Engineer: The starting design is a 74-residue minibinder against a bacterial DUF309 domain-containing protein.

Target: MEHPEPPRYTDRPFPAYRFLPFQDDPERPHPRNDPAGHSYQEKDEHLPPFVADAWRECGPYLYGVDLFNYGYWWEAHEAFEAVWMVAGQKATRQGRFLQGLIQLAAAQLKRVMGAQRGAEFLTGAGCEKLSEVDGVYLGIDVAALVGDAKLCFAEDCGEFPSIELRF

Starting binder: SNLKEIIKALEILMEIVDELYEDFMEIIREEAKNGGDSDEGKKLKEAVKEVYFEVMEVLEQMLEEADKKLEQQQ

A model of the two together, with the target as the first chain:
Amino acid sequence: MEHPEPPRYTDRPFPAYRFLPFQDDPERPHPRNDPAGHSYQEKDEHLPPFVADAWRECGPYLYGVDLFNYGYWWEAHEAFEAVWMVAGQKATRQGRFLQGLIQLAAAQLKRVMGAQRGAEFLTGAGCEKLSEVDGVYLGIDVAALVGDAKLCFAEDCGEFPSIELRF
Amino acid sequence: SNLKEIIKALEILMEIVDELYEDFMEIIREEAKNGGDSDEGKKLKEAVKEVYFEVMEVLEQMLEEADKKLEQQQ
């Protein structure tokens, strides 16, 4: 059964592969250690402070959404984490919300690795942080995403949550 | 039972490890703001992330073993 492809919000190309940590797969080495990896010899880039009301203009945030929706969950957590580092982290609403997104990405990663208890923990923790806000935040219908994440986890049907941005 | 208490303790440990990760990342961010070496900051972030994932993997394995033992008592 095929599902429609989610929309893209950026035109940035995807990484060469979807990385899974701790798999020791020679075809998918850690991206920092392989010349074809997206983080090979990458220097730490300084992002400008994340401004919540200007989320539509934050390329790294939009790319994180694209990565999340296309199953690049390691890479999605990296993208959201980069934004989180300049969003005020746990001291701000947008920082805690971004941490929730990071945790949902990591939860899907754990699900595909067969680590159900880790996936359960991260789904719960992520949804708790996302649910600190109501309605639409950073373009995300929070109730819809939280419901989707919990349903996909609980049904164990091989489906994964997706993020739809409302501009 | 002892297994249910062990499971709860492991879940609490996962919460603590997750909070420590957030705290370490905030410390690294503050050091970068104060003129820290960006290459050293990146390496430290990667090391902290590796430790986080390794510890979480161990806790996940212990939880799965505890679940299996609890299921066998039924």

How does it sit?

Analyst: Two helices lie against the target. Helix 1 runs past the target's F121, Q103 and W84, while helix 2 meets its F22 and W74, with salt bridges on either side. All structures and binding effects here are computed, with nothing measured.

Engineer: The first round changes the binder's K45, which pairs with the target's D44, and E54, which rests against its F22. Tighter or looser binding after K45Y and E54T?

Analyst: Neither, really, in the prediction. Y45 hydrogen-bonds to the target's E81, while T54 only grazes F22. Gains and losses may cancel, and the starting design stays.

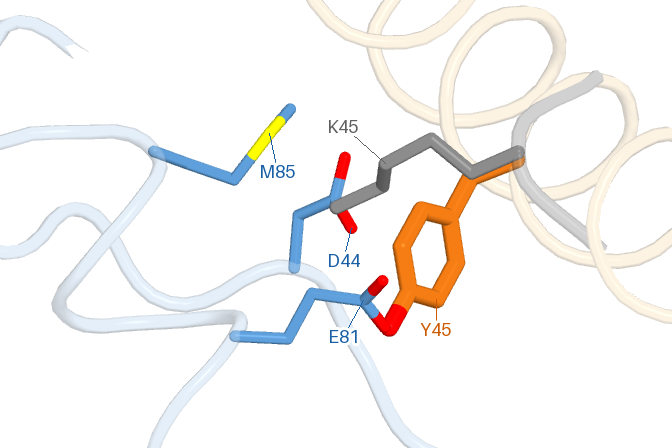
K45Y near the target's D44, E81 and M85, with the old side chain gray, the new one orange and target residues blue. Here and below, any dashes link polar atoms that lie close in one sampled model; a bond that most other predictions lack is treated as absent in the text.

Engineer: The binder's E15 lies against the target's F121, and Y52 brushes its L122. Is binding lost with E15L and Y52F?

Analyst: Yes, predicted binding declines, so both are dropped. L15 still meets F121, and F52 has no stable contact. The contacts don't clearly explain the decline.

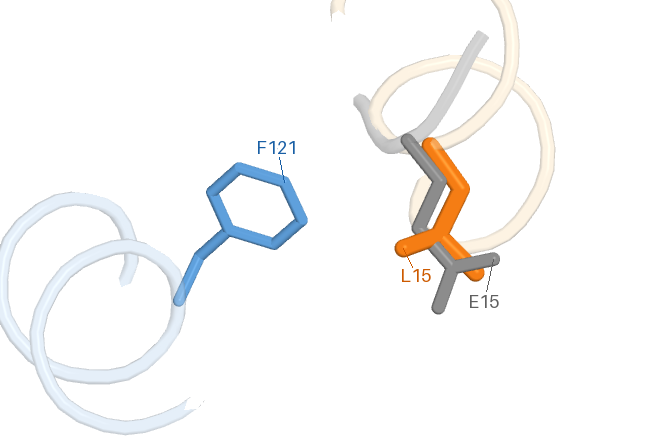
E15L beside the target's F121.

Engineer: On the binder, D18 hydrogen-bonds to the target's Q103, Y21 hydrogen-bonds to its E81, and E54 touches its F22. Is the D18R, Y21L, E54D variant likely to gain or lose affinity?

Analyst: It is predicted to lose a great deal, and is discarded. No reliable binding arrangement emerges. Reversing the charge at 18 could disrupt a polar anchor, but the substitutions can't be separated.

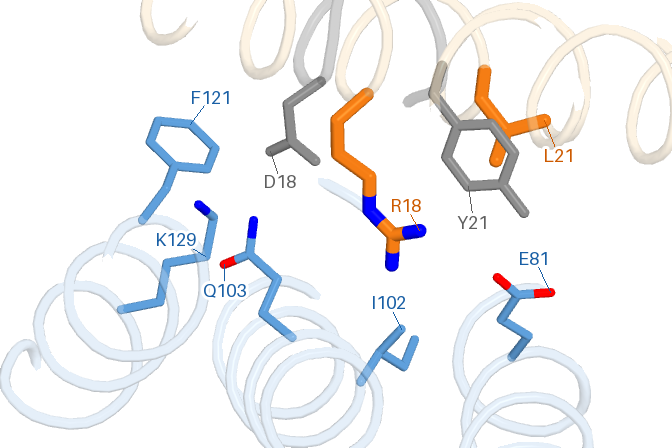
D18R and Y21L with the target's E81, Q103, F121 and K129.

Engineer: The binder's M14 leans on the target's F121, E26 skims its Q89 and K90, and E64 bonds to its Q116 backbone. Will M14S, E26K and E64W let the binder engage more strongly?

Analyst: No, far less strongly by prediction, so none is kept. The placement becomes uncertain. Serine may leave F121 poorly covered, or tryptophan may crowd the backbone around Q116.

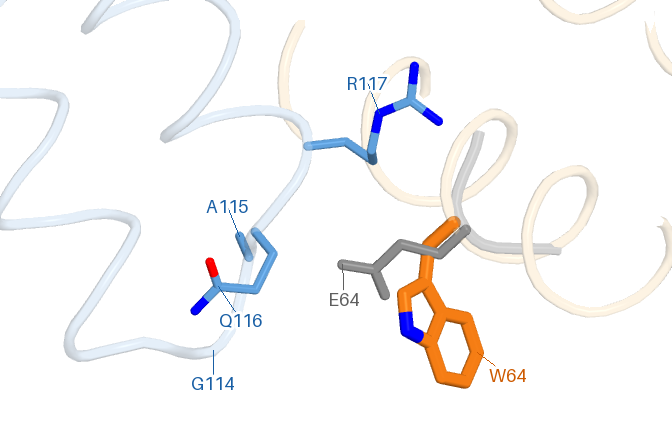
E64W, laid onto the earlier design's pose, beside target residues G114 to R117.

Engineer: The binder's E11 pairs with the target's R117, while E22 touches its Q99 and pairs with K129. Briefly, E11D and E22L and binding?

Analyst: They are expected to impair it, and are set aside. L22 settles against the target's W84, K90 and Q99, but both salt bridges go. Aspartate at 11 seems too short to hold R117.

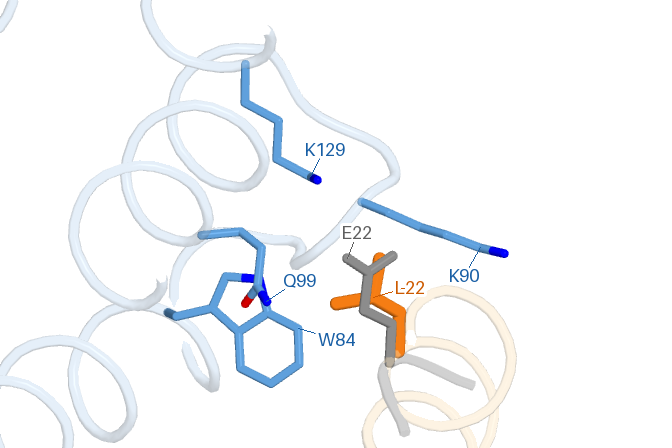
E22L among the target's W84, K90, Q99 and K129.

Engineer: The binder's D39 has no lasting contact, and F53 sits against the target's F22 and W74. How do D39E and F53W affect the thermodynamic favourability of binding?

Analyst: It goes up greatly in the prediction, making this the best design so far. W53 keeps those partners and adds the target's P21, A106, L109 and K110, while E39 stays uninvolved. The larger ring probably fills a mostly hydrophobic pocket more fully, though F53W isn't tested alone. The binder's E60 also shifts from K110 toward the target's A115 and Q116.

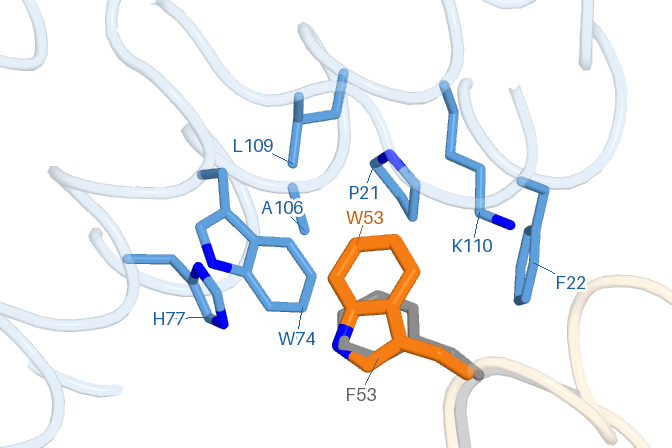
F53W among the target's P21, F22, W74, A106, L109 and K110.

Engineer: The binder's Y21 bonds to the target's E81. Its K49 touches the target's W74, hydrogen-bonds to H77 and pairs with E78 and E81. Tighter or looser after Y21W and K49R?

Analyst: Much looser, as modelled, so neither stays. W21 lies against E81 and W84 without the hydrogen bond. R49 keeps the salt bridges but loses W74 and H77, suggesting that charge alone isn't enough here.

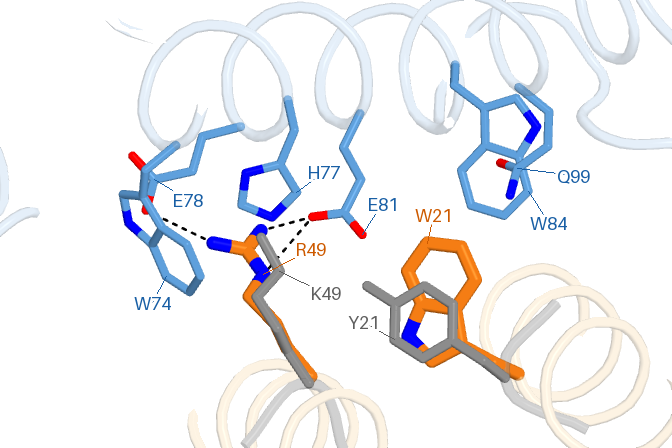
K49R and Y21W with the target's W74, H77, E78, E81 and W84.

Engineer: The binder's E46 grazes the target's R32, and E60 hydrogen-bonds to the backbone of its Q116, R117 and G118. Is binding lost with E46D and E60K?

Analyst: Yes, predicted binding falls sharply, and both are rejected. No trustworthy complex forms. A carboxylate can accept hydrogen bonds from backbone NH groups and lysine cannot, so E60K is the likelier cause.

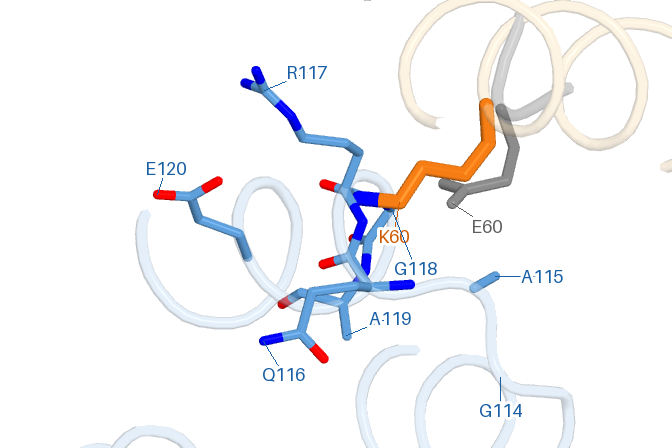
E60K, laid onto the earlier design's pose, beside target residues G114 to E120.

Engineer: The binder's R29 rests on the target's M85. Is the R29S variant likely to gain or lose affinity?

Analyst: Likely neither, as predicted affinity holds, and R29 stays. S29 hydrogen-bonds to the M85 backbone, so the long, charged side chain appears dispensable.

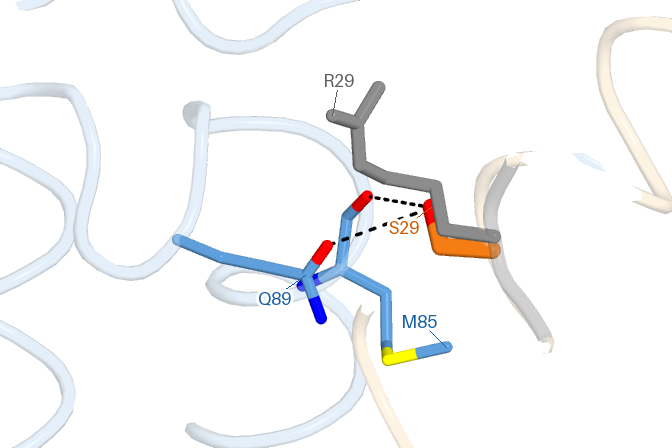
R29S beside the target's M85 and Q89.

Engineer: The binder's E57 touches the target's F22 and pairs with K110, E60 holds the Q116 to G118 backbone, and L63 lies along R117. Will E57Q, E60R and L63M strengthen engagement?

Analyst: No, it is computed to be far weaker, and none carries forward. The binder has no dependable placement. Removing two acids probably costs both the K110 pairing and the backbone grip.

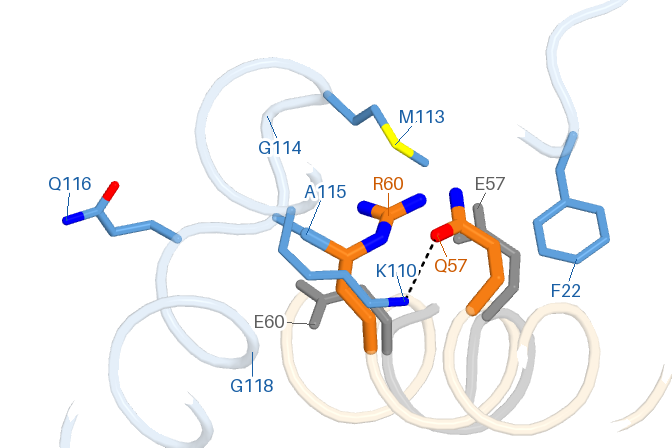
E60R and E57Q near the target's F22, K110 and M113 to Q116.

Engineer: The binder's E22 bonds to the target's Q99 and K129, while K42 meets its E42 backbone and D44. Briefly, E22I and K42R and binding?

Analyst: No real effect is predicted, so the best design so far stands. I22 nestles against the target's W84 and Q99, perhaps offsetting the lost polar bonds, and R42 makes only glancing contact. This tolerance hints that E11D caused the earlier decline with E22L.

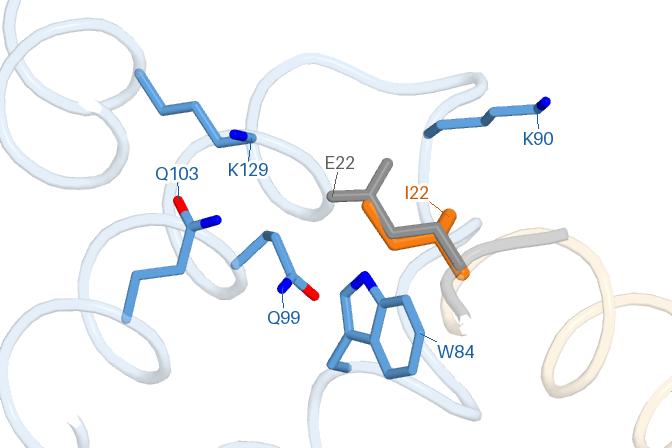
E22I with the target's W84, Q99 and K129.

Engineer: The binder's M14 meets the target's F121, M25 meets its W84, M85 and Q89, and E60 holds the Q116 to G118 backbone. How do M14F, M25L and E60H affect the favourability of binding?

Analyst: It goes down steeply in the prediction, and all are dropped. F14 touches the target's G118 and F121, and L25 its E81 and W84. H60 reaches A115 but makes none of the backbone bonds, which again points to position 60, although it never changes alone.

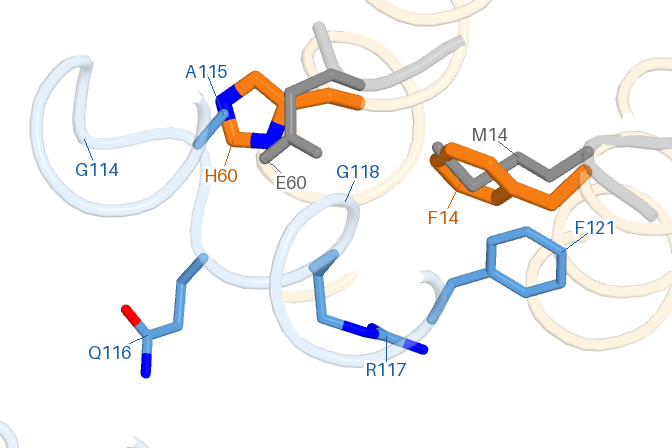
E60H and M14F beside the target's G114 to G118 and F121.

Engineer: The binder's R29 rests on the target's M85, and S38 brushes its D44. Tighter or looser after R29V and S38K?

Analyst: Neither, by prediction, and nothing is adopted. V29 touches the target's M85 and Q89, while K38 remains marginal. Position 29 again seems to manage without charge.

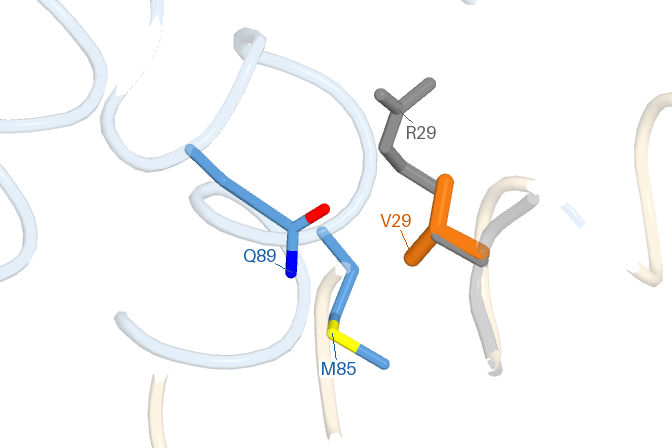
R29V beside the target's M85 and Q89.

Engineer: The binder's Y21 bonds to the target's E81, and K45 now skims its M85. Is binding lost with Y21F and K45R?

Analyst: No, it is predicted to be preserved, leaving the best design so far unchanged. F21 loses the hydrogen bond, while R45 pairs with the target's D44 and lies against M85. Either the hydroxyl matters little or the arginine compensates.

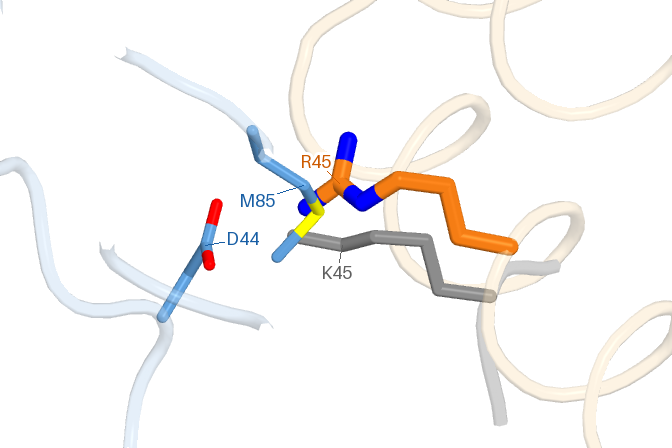
K45R with the target's D44 and M85.

Engineer: The binder's D18 meets the target's Q103 and F121, E22 its Q99 and K129, and K42 its E42 and D44. Is the D18E, E22I, K42R variant likely to gain or lose affinity?

Analyst: It is predicted to gain, and becomes the best design so far. E18 keeps the same partners, I22 meets the target's W84 and Q99, and R42 touches D44, though near the like-charged R32. Since E22I and K42R together were neutral, D18E makes the difference in this combination. Its extra length may improve the hydrogen-bond geometry, but the contacts don't show that.

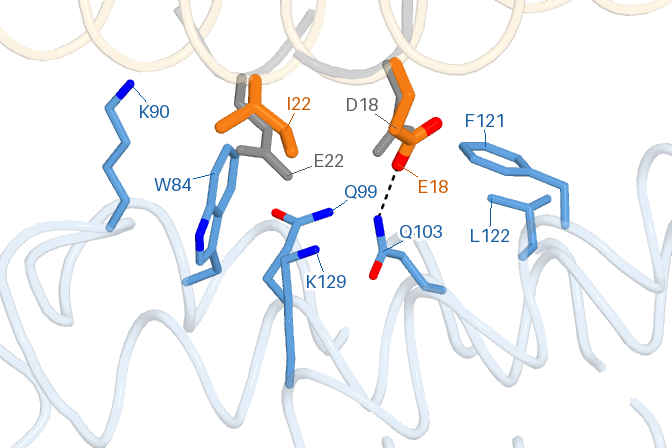
E22I and D18E with the target's W84, Q99, Q103 and F121.

Engineer: The binder's R29 now touches the target's M85 and Q89 and bonds to the M85 backbone. Will R29A let it engage more strongly?

Analyst: Yes, more strongly in the prediction, giving a new best design so far. A29 still touches both, and the binder's M25 gains contact with the target's E81. A small side chain may let the helix settle better, but serine and valine were neutral in an earlier design, so size alone doesn't explain it.

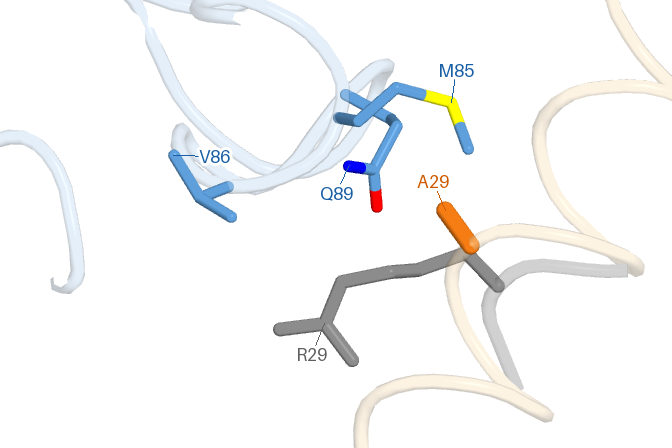
R29A beside the target's M85, V86 and Q89.

Engineer: The binder's D23 pairs with the target's K90. Briefly, D23G and binding?

Analyst: No effect is expected, and D23 stays. G23 has no persistent contact, so that salt bridge probably contributes little.

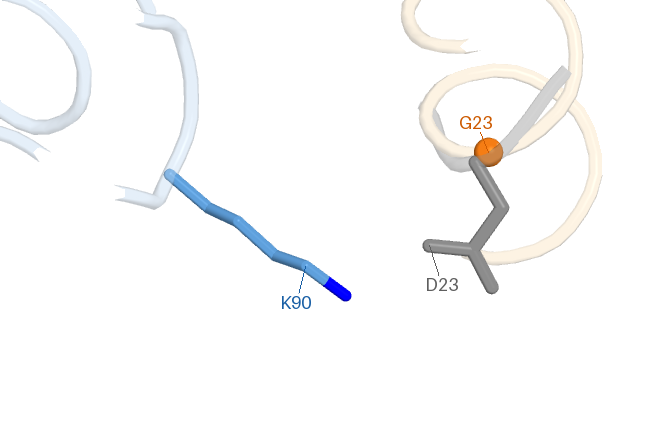
D23G near the target's K90.

Engineer: Which design is best overall?

Analyst: The one carrying D18E, E22I, R29A, D39E, K42R and F53W. It has a confidently modelled interface and is predicted to bind far better than the start.

Final binder: SNLKEIIKALEILMEIVEELYIDFMEIIAEEAKNGGDSEEGRKLKEAVKEVYWEVMEVLEQMLEEADKKLEQQQ

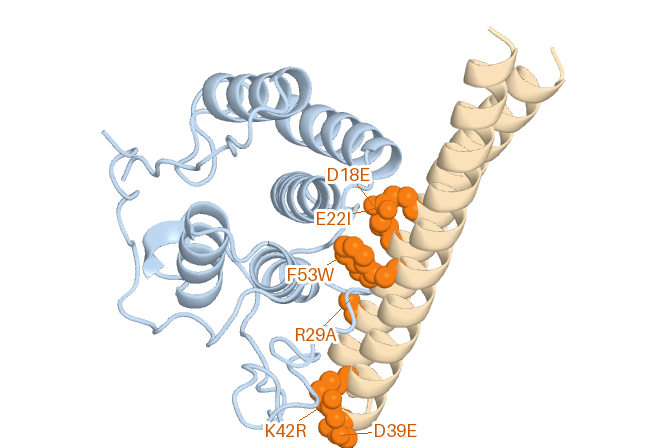
The final complex, with the target pale blue, the binder pale orange and side chains that differ from the start as orange spheres.

Engineer: What does this target want from a binder?

Analyst: The predictions favor tryptophan at binder position 53, filling the pocket around the target's F22, W74 and L109, and glutamate at 60, gripping the Q116 to G118 backbone. They also favor glutamate at 18 for the target's Q103, glutamate at 11 for R117, lysine at 49 for H77, E78 and E81, and methionine at 14 against F121. Alanine suits 29, isoleucine is accepted at 22, and 23 appears flexible.

They disfavor lysine, arginine or histidine at 60, arginine at 18, aspartate at 11, and bulkier residues at 21 and 49 together. Those warnings come from combined substitutions, so blame on any one position remains an inference.